# Fitting a nanobody to the pocket of a peptidylprolyl isomerase

The surface this nanobody covers is a pocket on a peptidylprolyl isomerase, together with the rim around it. Strands and short helices line the hollow with aromatic side chains, while the rim mixes hydrophobic patches, charged residues and exposed backbone.

Target sequence: MSQVEIQRITPGDGKTFPKTGDLVSIHYVGTLENGKKFDSSRDRGKPFQTNIGVGQVIKGWDEAIPKLSLGEVARLTIPGPLAYGSRGFPGLIPPNATLIFEVELLGIN

Starting nanobody (VHH): QVQLQESGGGLVQPGSSLRLSCAASGFTGEFLYSAWVRQAPGKGPEWVSSISDLLGETWYATSVKGRFSISRDNPSKTLYLQMNSLRPEDSAVYYCARSGNVLSRPGFEYRGQGTQVTVSS

A model of the two together, with the target as the first chain:
Amino acid sequence: MSQVEIQRITPGDGKTFPKTGDLVSIHYVGTLENGKKFDSSRDRGKPFQTNIGVGQVIKGWDEAIPKLSLGEVARLTIPGPLAYGSRGFPGLIPPNATLIFEVELLGIN
Amino acid sequence: QVQLQESGGGLVQPGSSLRLSCAASGFTGEFLYSAWVRQAPGKGPEWVSSISDLLGETWYATSVKGRFSISRDNPSKTLYLQMNSLRPEDSAVYYCARSGNVLSRPGFEYRGQGTQVTVSS
């Protein structure tokens, strides 16, 4: 069974976790397993914002981000079924690719 | 309302070049990932090329690598496809597809209406 692997890098506050539907603000760097970067909110200089746990983002994020506390930096290893699955993202993310995200949870609401 | 409009297609002879453009209107953010996809009569969509708008990295299908070049102009929010050494098998309707992020579902947020490229003698 596929699940997201979470490697904690910098602890958060250990108290404040996103709830389903919360608006989260996140910096991320996304890479393929071979280390090739495909996206980065840090390069844009602006955090990504989304409502979490409600299907607005890939499944791996909806499952993993609620397990991080405010301020936490973590590395997420997301198997293909929890990312873009067999479709991939044409020219950028191969079918069934495992994705690596380094994420920082900057804000909740 | 965000709209993408392709242009630059036409009827040309084999070996010719064309430059396709994709103009955006109604979009106030920055595109992050963009692609050209083509569809010939009776065939499914075929990915042609992609670019990371922010990072500038490019990718090409094997069938066009070395002949086509994707580029963009971030200030004008315009995507381009330079097509050189055109072959009859390149004949298709060419669509641009663009997105402000890659995390959102579904994949590409916006797609244009297409421009016809026909390569024949």

The target's pocket includes Y28, F48, I58, W61 and F101. Around it lie F38, D39 and R44, the stretch from G55 to D62, and Y84 with the loop from R87 to I93. Residues are numbered sequentially along each chain, not by an antibody scheme.

All structures and binding outcomes here are computational predictions, not measurements. Each trial is compared with the parent sequence, meaning the best variant up to that point.

## Trial 1: L54K

L54K, in the binder's CDR2, leaves predicted binding essentially unchanged. A hydrophobic side chain becomes a positively charged one, but neither version can be placed reliably on the target, so there are no contacts to compare. The starting design remains the parent sequence.

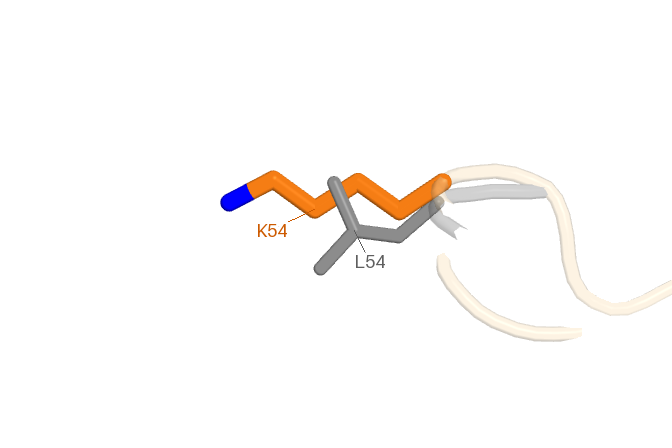
L54K with the old binder laid onto the new pose, the old side chain gray and the new one orange; target residues, blue in close-ups, are too distant to appear here. Only one of the repeated predictions is pictured each time, with dashes for its possible hydrogen bonds; the text goes by what most predictions agree on, which may be fewer bonds.

## Trial 2: Y33R

With Y33R in CDR1, predicted binding is reduced. An aromatic ring gives way to a flexible, charged chain, but the binding geometry is uncertain for both variants and the cause stays open. Y33 is retained.

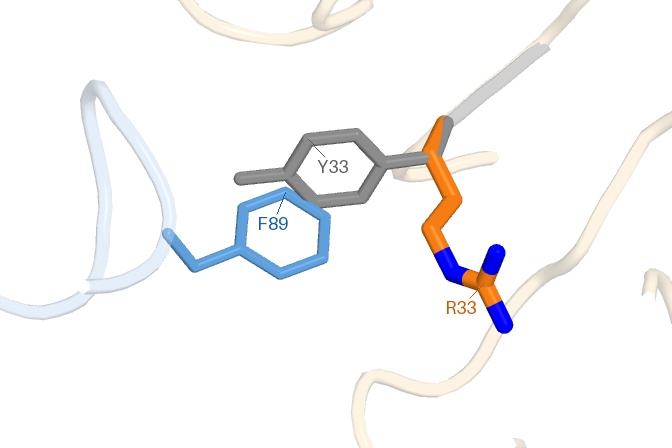
Y33R beside target F89, with the old binder laid onto the new pose.

## Trial 3: S104N

S104N, in CDR3, improves the modelled interface and enters the parent sequence. The nanobody now takes a well-defined position, with N104 just grazing target Q56 and Y84. Such light contact does not explain the gain, though asparagine may favor a loop shape that suits the site.

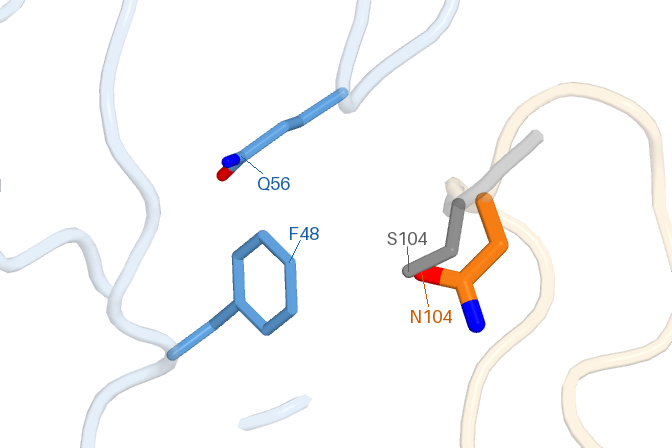
S104N with target F48 and Q56.

## Trial 4: P106D

The CDR3 substitution P106D improves predicted binding and is carried forward. Position 106 makes the same backbone hydrogen bond to target R87 as before. The difference appears next door, where binder R105 now packs against target G55, hydrogen bonds to the backbone of V57 and forms a salt bridge with D62. Removing proline's rigid ring plausibly lets the loop bring this arginine into place.

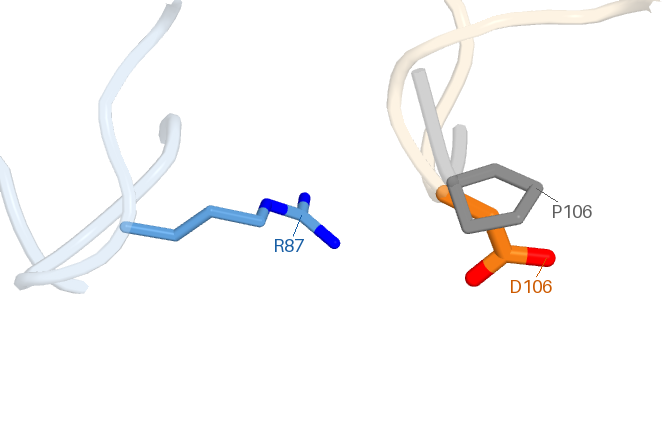
P106D beside target R87.

## Trial 5: N101R

When CDR3 takes N101R, the modelled interface deteriorates. N101 rests against target F48, whereas the arginine variant has no dependable placement. A long, charged side chain may be hard to fit beside this aromatic wall. The parent sequence keeps N101.

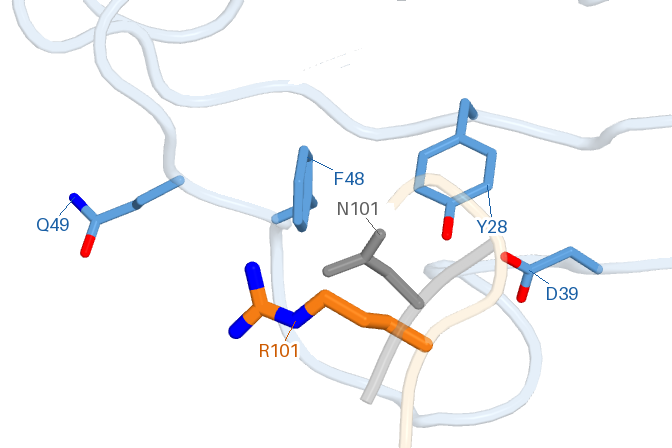
N101R with target Y28, D39, F48 and Q49.

## Trial 6: W59M

Predicted binding is about the same after W59M in CDR2, and W59 stays. Tryptophan lies against target G91 and L92 and hydrogen bonds to the G91 backbone, while methionine keeps only the packing on G91. Elsewhere, binder L32 gains contact with target R44, and binder L103 loses its backbone hydrogen bond to target Y84. The indole's extra contacts appear dispensable in this setting.

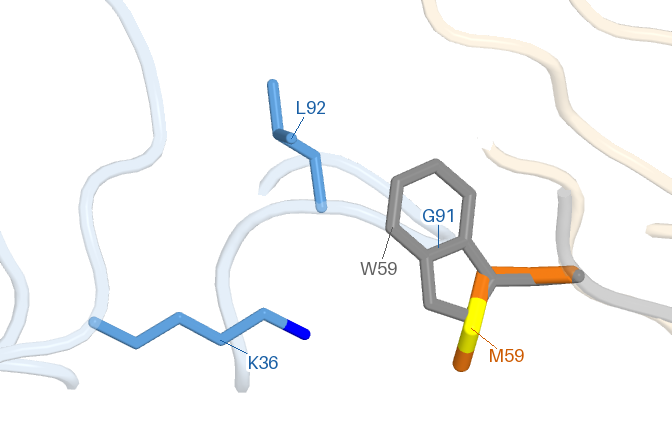
W59M with target K36, G91 and L92.

## Trial 7: N104V and D106W

Together, N104V and D106W in CDR3 greatly reduce predicted binding, and neither is kept. In the parent sequence, the backbones of N104 and D106 hydrogen bond to target Y84 and R87, respectively. With hydrophobic residues at both positions, the binder no longer settles into a reliable pose. This trial cannot divide the blame between them.

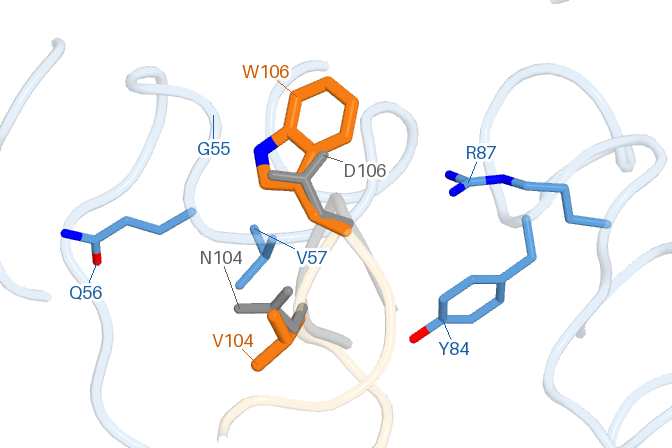
N104V and D106W with target G55, Q56, V57, Y84 and R87.

## Trial 8: V102M

With V102M in CDR3, the modelled interface improves greatly, and this variant becomes the parent sequence. Valine packs against target F38, D39 and F89, with backbone hydrogen bonds to D39 and Y84. Methionine preserves all of this and also reaches L92 and I93.

Its longer, unbranched chain probably fills a hydrophobic recess that valine leaves partly empty. The gain comes despite the loss of hydrogen bonds from binder S50 to the backbone of target P90, and from the backbone of binder R105 to target R87.

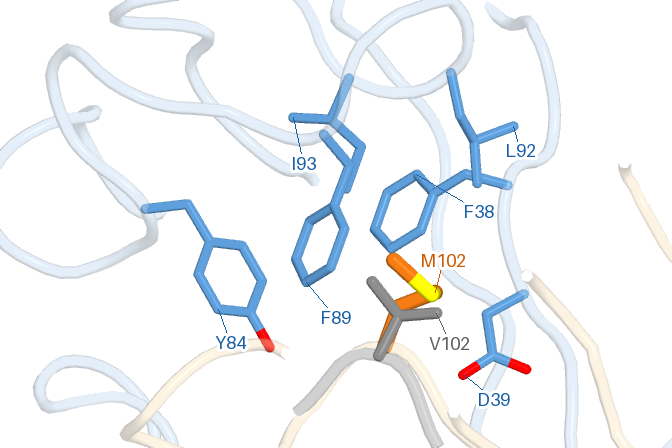
V102M among target F38, D39, Y84, F89, L92 and I93.

## Trial 9: L103F

L103F, also in CDR3, sharply reduces predicted binding and is dropped. Leucine sits in the target's pocket against Y28, F48, I58, W61 and F101, and its backbone hydrogen bonds to I58 and Y84. Phenylalanine still meets the aromatic lining, but packs against V57 instead of I58 and loses the Y84 bond.

Neighboring binder M102 also loses contact with target F38 and I93, along with its hydrogen bond to D39. The ring seems too bulky to fit without shifting the loop.

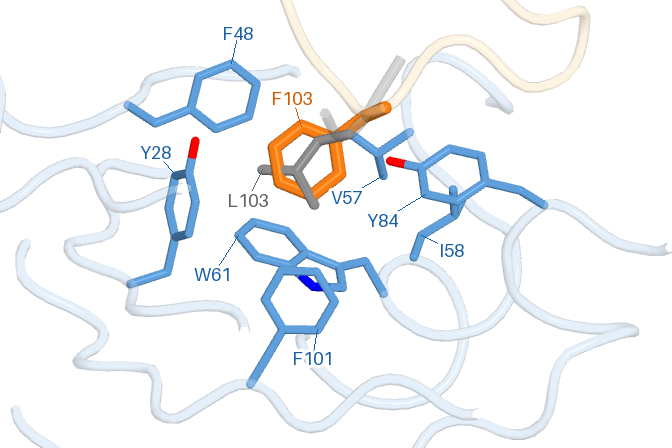
L103F among target Y28, F48, V57, I58, W61, Y84 and F101.

## Trial 10: M102I and E109Q

The CDR3 pair M102I and E109Q makes the modelled interface deteriorate markedly, so the parent sequence stands. Isoleucine lacks methionine's contacts with target L92 and I93 and its backbone bond to D39. Binder L103 and N104 lose their hydrogen bonds to target Y84, and binder L32 moves from target D39 to R44.

Position 109 has no lasting target contact in either form. That makes the shorter, branched isoleucine the likelier cause, although its effect is not isolated.

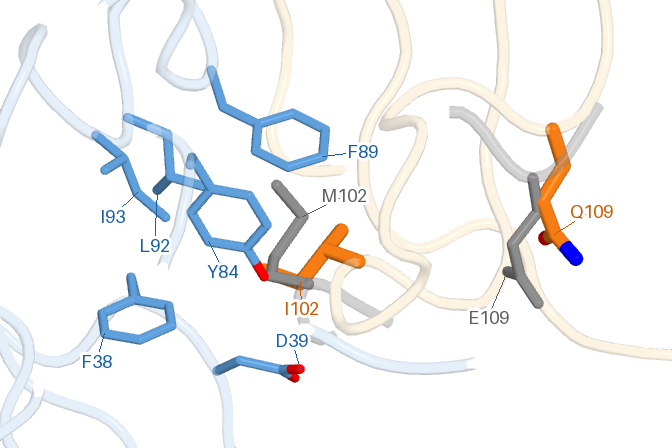
M102I and E109Q with target F38, D39, Y84, F89, L92 and I93.

## Trial 11: L54K

On the current parent sequence, L54K improves predicted binding and is adopted. Leucine makes no consistent target contact, while lysine brushes target D43. Attraction between opposite charges could help, though the contact is faint. The same substitution is neutral in trial 1, perhaps because a peripheral charge matters only once the binder is well seated.

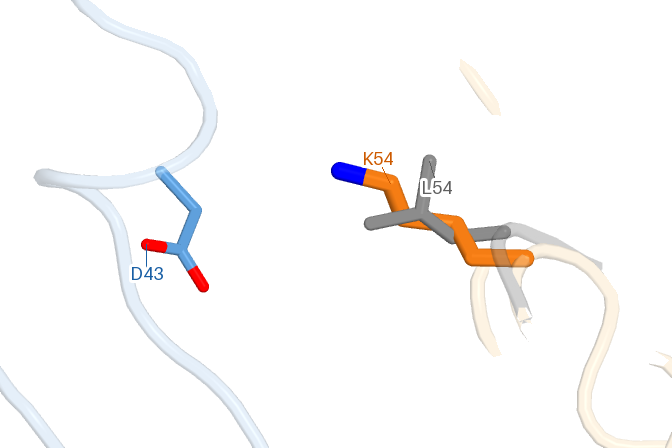
L54K near target D43.

## Trial 12: G100P

G100P in CDR3 leaves predicted binding effectively unchanged, and G100 remains. Both residues make a backbone hydrogen bond to target R44. The loop apparently already has a shape that proline can accept, with little to gain from stiffening.

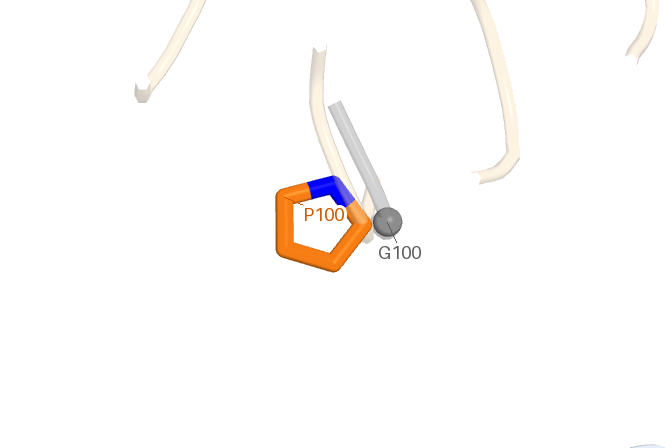
G100P, with no target residue close enough to be drawn.

## Trial 13: M102Y

After M102Y, predicted binding is much reduced, and methionine stays. Tyrosine still touches target F38, D39, F89 and L92, but loses I93 and the backbone bond to D39. Binder N104 and D106 also lose their hydrogen bonds to target Y84 and R87. Size alone therefore seems insufficient here: a rigid ring with a polar tip probably cannot follow the recess as methionine does.

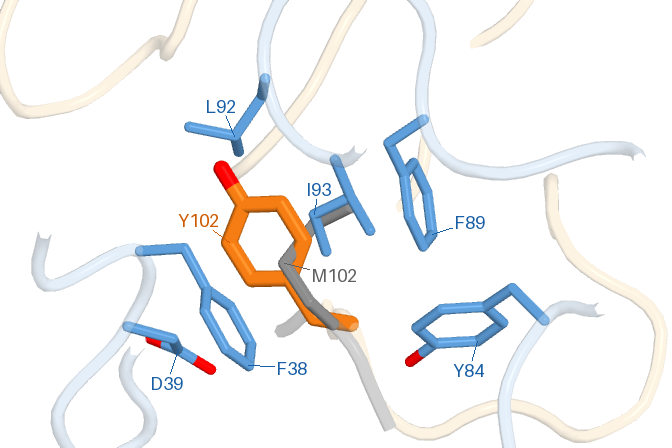
M102Y among target F38, D39, Y84, F89, L92 and I93.

## Trial 14: M102Y and G107E

Combining M102Y with G107E in CDR3 causes a large deterioration of the modelled interface, and both are discarded. G107 lies just within reach of target Y84, R87 and F89, whereas the double variant cannot be positioned with confidence. Glutamate may crowd that spot, but M102Y is already very costly alone, so its share is unclear.

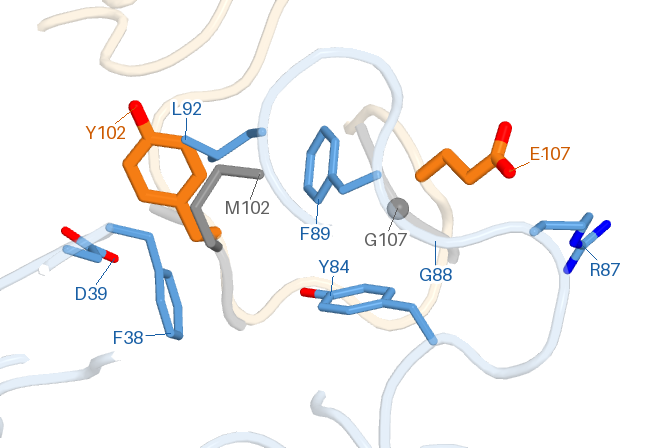
M102Y and G107E with target residues including F38, D39, Y84, R87 and F89.

## Trial 15: D106W

D106W on its own reduces predicted binding, so D106 is retained. The backbone bond to target R87 survives, but binder R105 loses its hydrogen bond to the backbone of target V57. As in trial 4, position 106 seems to act through its neighbor, with aspartate supporting the arginine better than proline or tryptophan does.

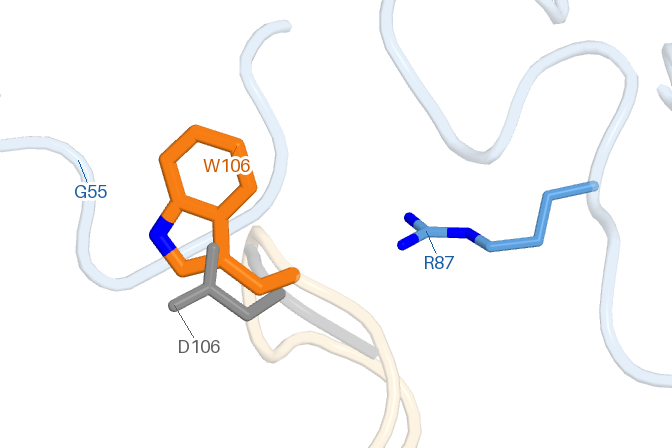
D106W with target G55 and R87.

## Trial 16: L32G

With L32G in CDR1, the modelled interface deteriorates severely. Leucine packs against target D39, and glycine makes no stable contact in its place. Removing the side chain probably leaves a gap at the rim and may also loosen CDR1. The parent sequence keeps L32.

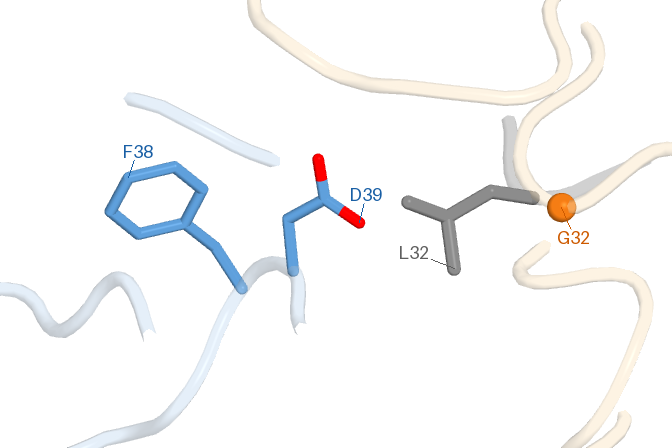
L32G beside target F38 and D39.

## Trial 17: S52H and F108Y

S52H in CDR2 and F108Y in CDR3 together improve predicted binding, and both are carried forward. Histidine lightly touches target L92, where serine has no persistent contact. Tyrosine packs against target F89 just as phenylalanine does. The pair may fit this target loop more snugly, but the contacts change little and neither substitution can be credited alone.

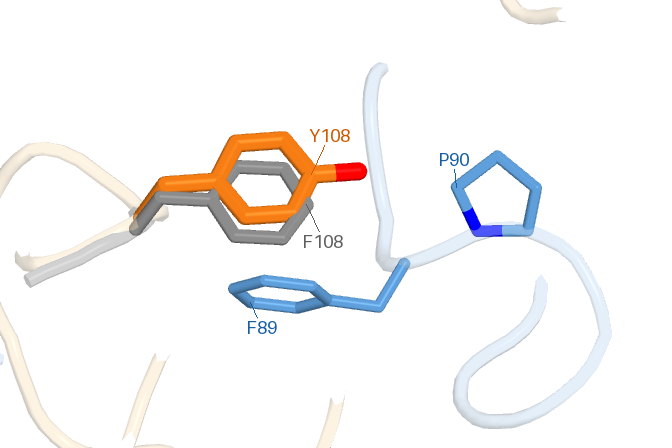
F108Y beside target F89 and P90.

## Trial 18: R105I

R105I in CDR3 strongly reduces predicted binding and is not kept. Isoleucine preserves the packing along target G55 to I58 and the backbone bonds to Q56 and R87. It loses contact with K59, the hydrogen bond to the V57 backbone and the salt bridge with D62. Arginine's reach and charged tip thus appear to supply what hydrophobic packing cannot.

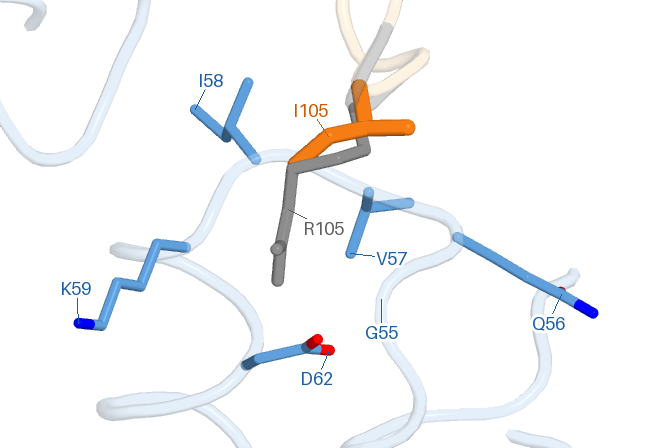
R105I with target G55, Q56, V57, I58, K59 and D62.

## The resulting design

The best variant is the one from trial 17, carrying S52H, L54K, V102M, S104N, P106D and F108Y. Its predicted binding is greatly improved over the start, and its interface is modelled with confidence.

Final sequence: QVQLQESGGGLVQPGSSLRLSCAASGFTGEFLYSAWVRQAPGKGPEWVSSIHDKLGETWYATSVKGRFSISRDNPSKTLYLQMNSLRPEDSAVYYCARSGNMLNRDGYEYRGQGTQVTVSS

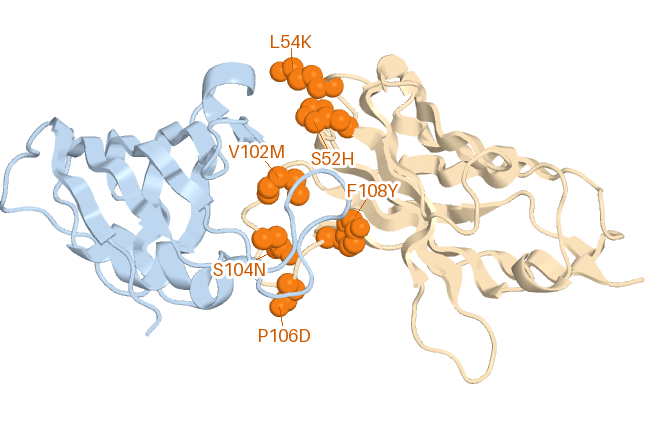
The whole final complex, with the target pale blue, the binder pale orange and side chains that differ from the start as orange spheres.

## What this target wants from a binder

The predictions favor an interface carried by CDR3 positions 102, 103 and 105. Position 102 does best with methionine, whose flexible chain reaches target L92 and I93. At 103, leucine suits the aromatic pocket. At 105, arginine runs along the target's G55 to K59 stretch and pairs with D62. The polar residues N104 and D106 appear to support this arrangement, while the loop's backbone hydrogen bonds to target D39, R44, Q56, I58, Y84 and R87.

At the rim, the predictions favor binder L32 against target D39, and a lysine at 54 near target D43. The binder's aromatic Y33, W47, W59 and Y108 cover the target's F89 to L92 loop, although methionine is tolerated at 59 and Y108 is tested only alongside H52.

The choices to avoid are those that fare poorly in the models: β-branched residues or tyrosine at 102, phenylalanine at 103, isoleucine at 105, proline or tryptophan at 106, arginine at 33 or 101, and glycine at 32. In this pocket, predicted binding appears to depend more on a side chain's shape than on added hydrophobic bulk.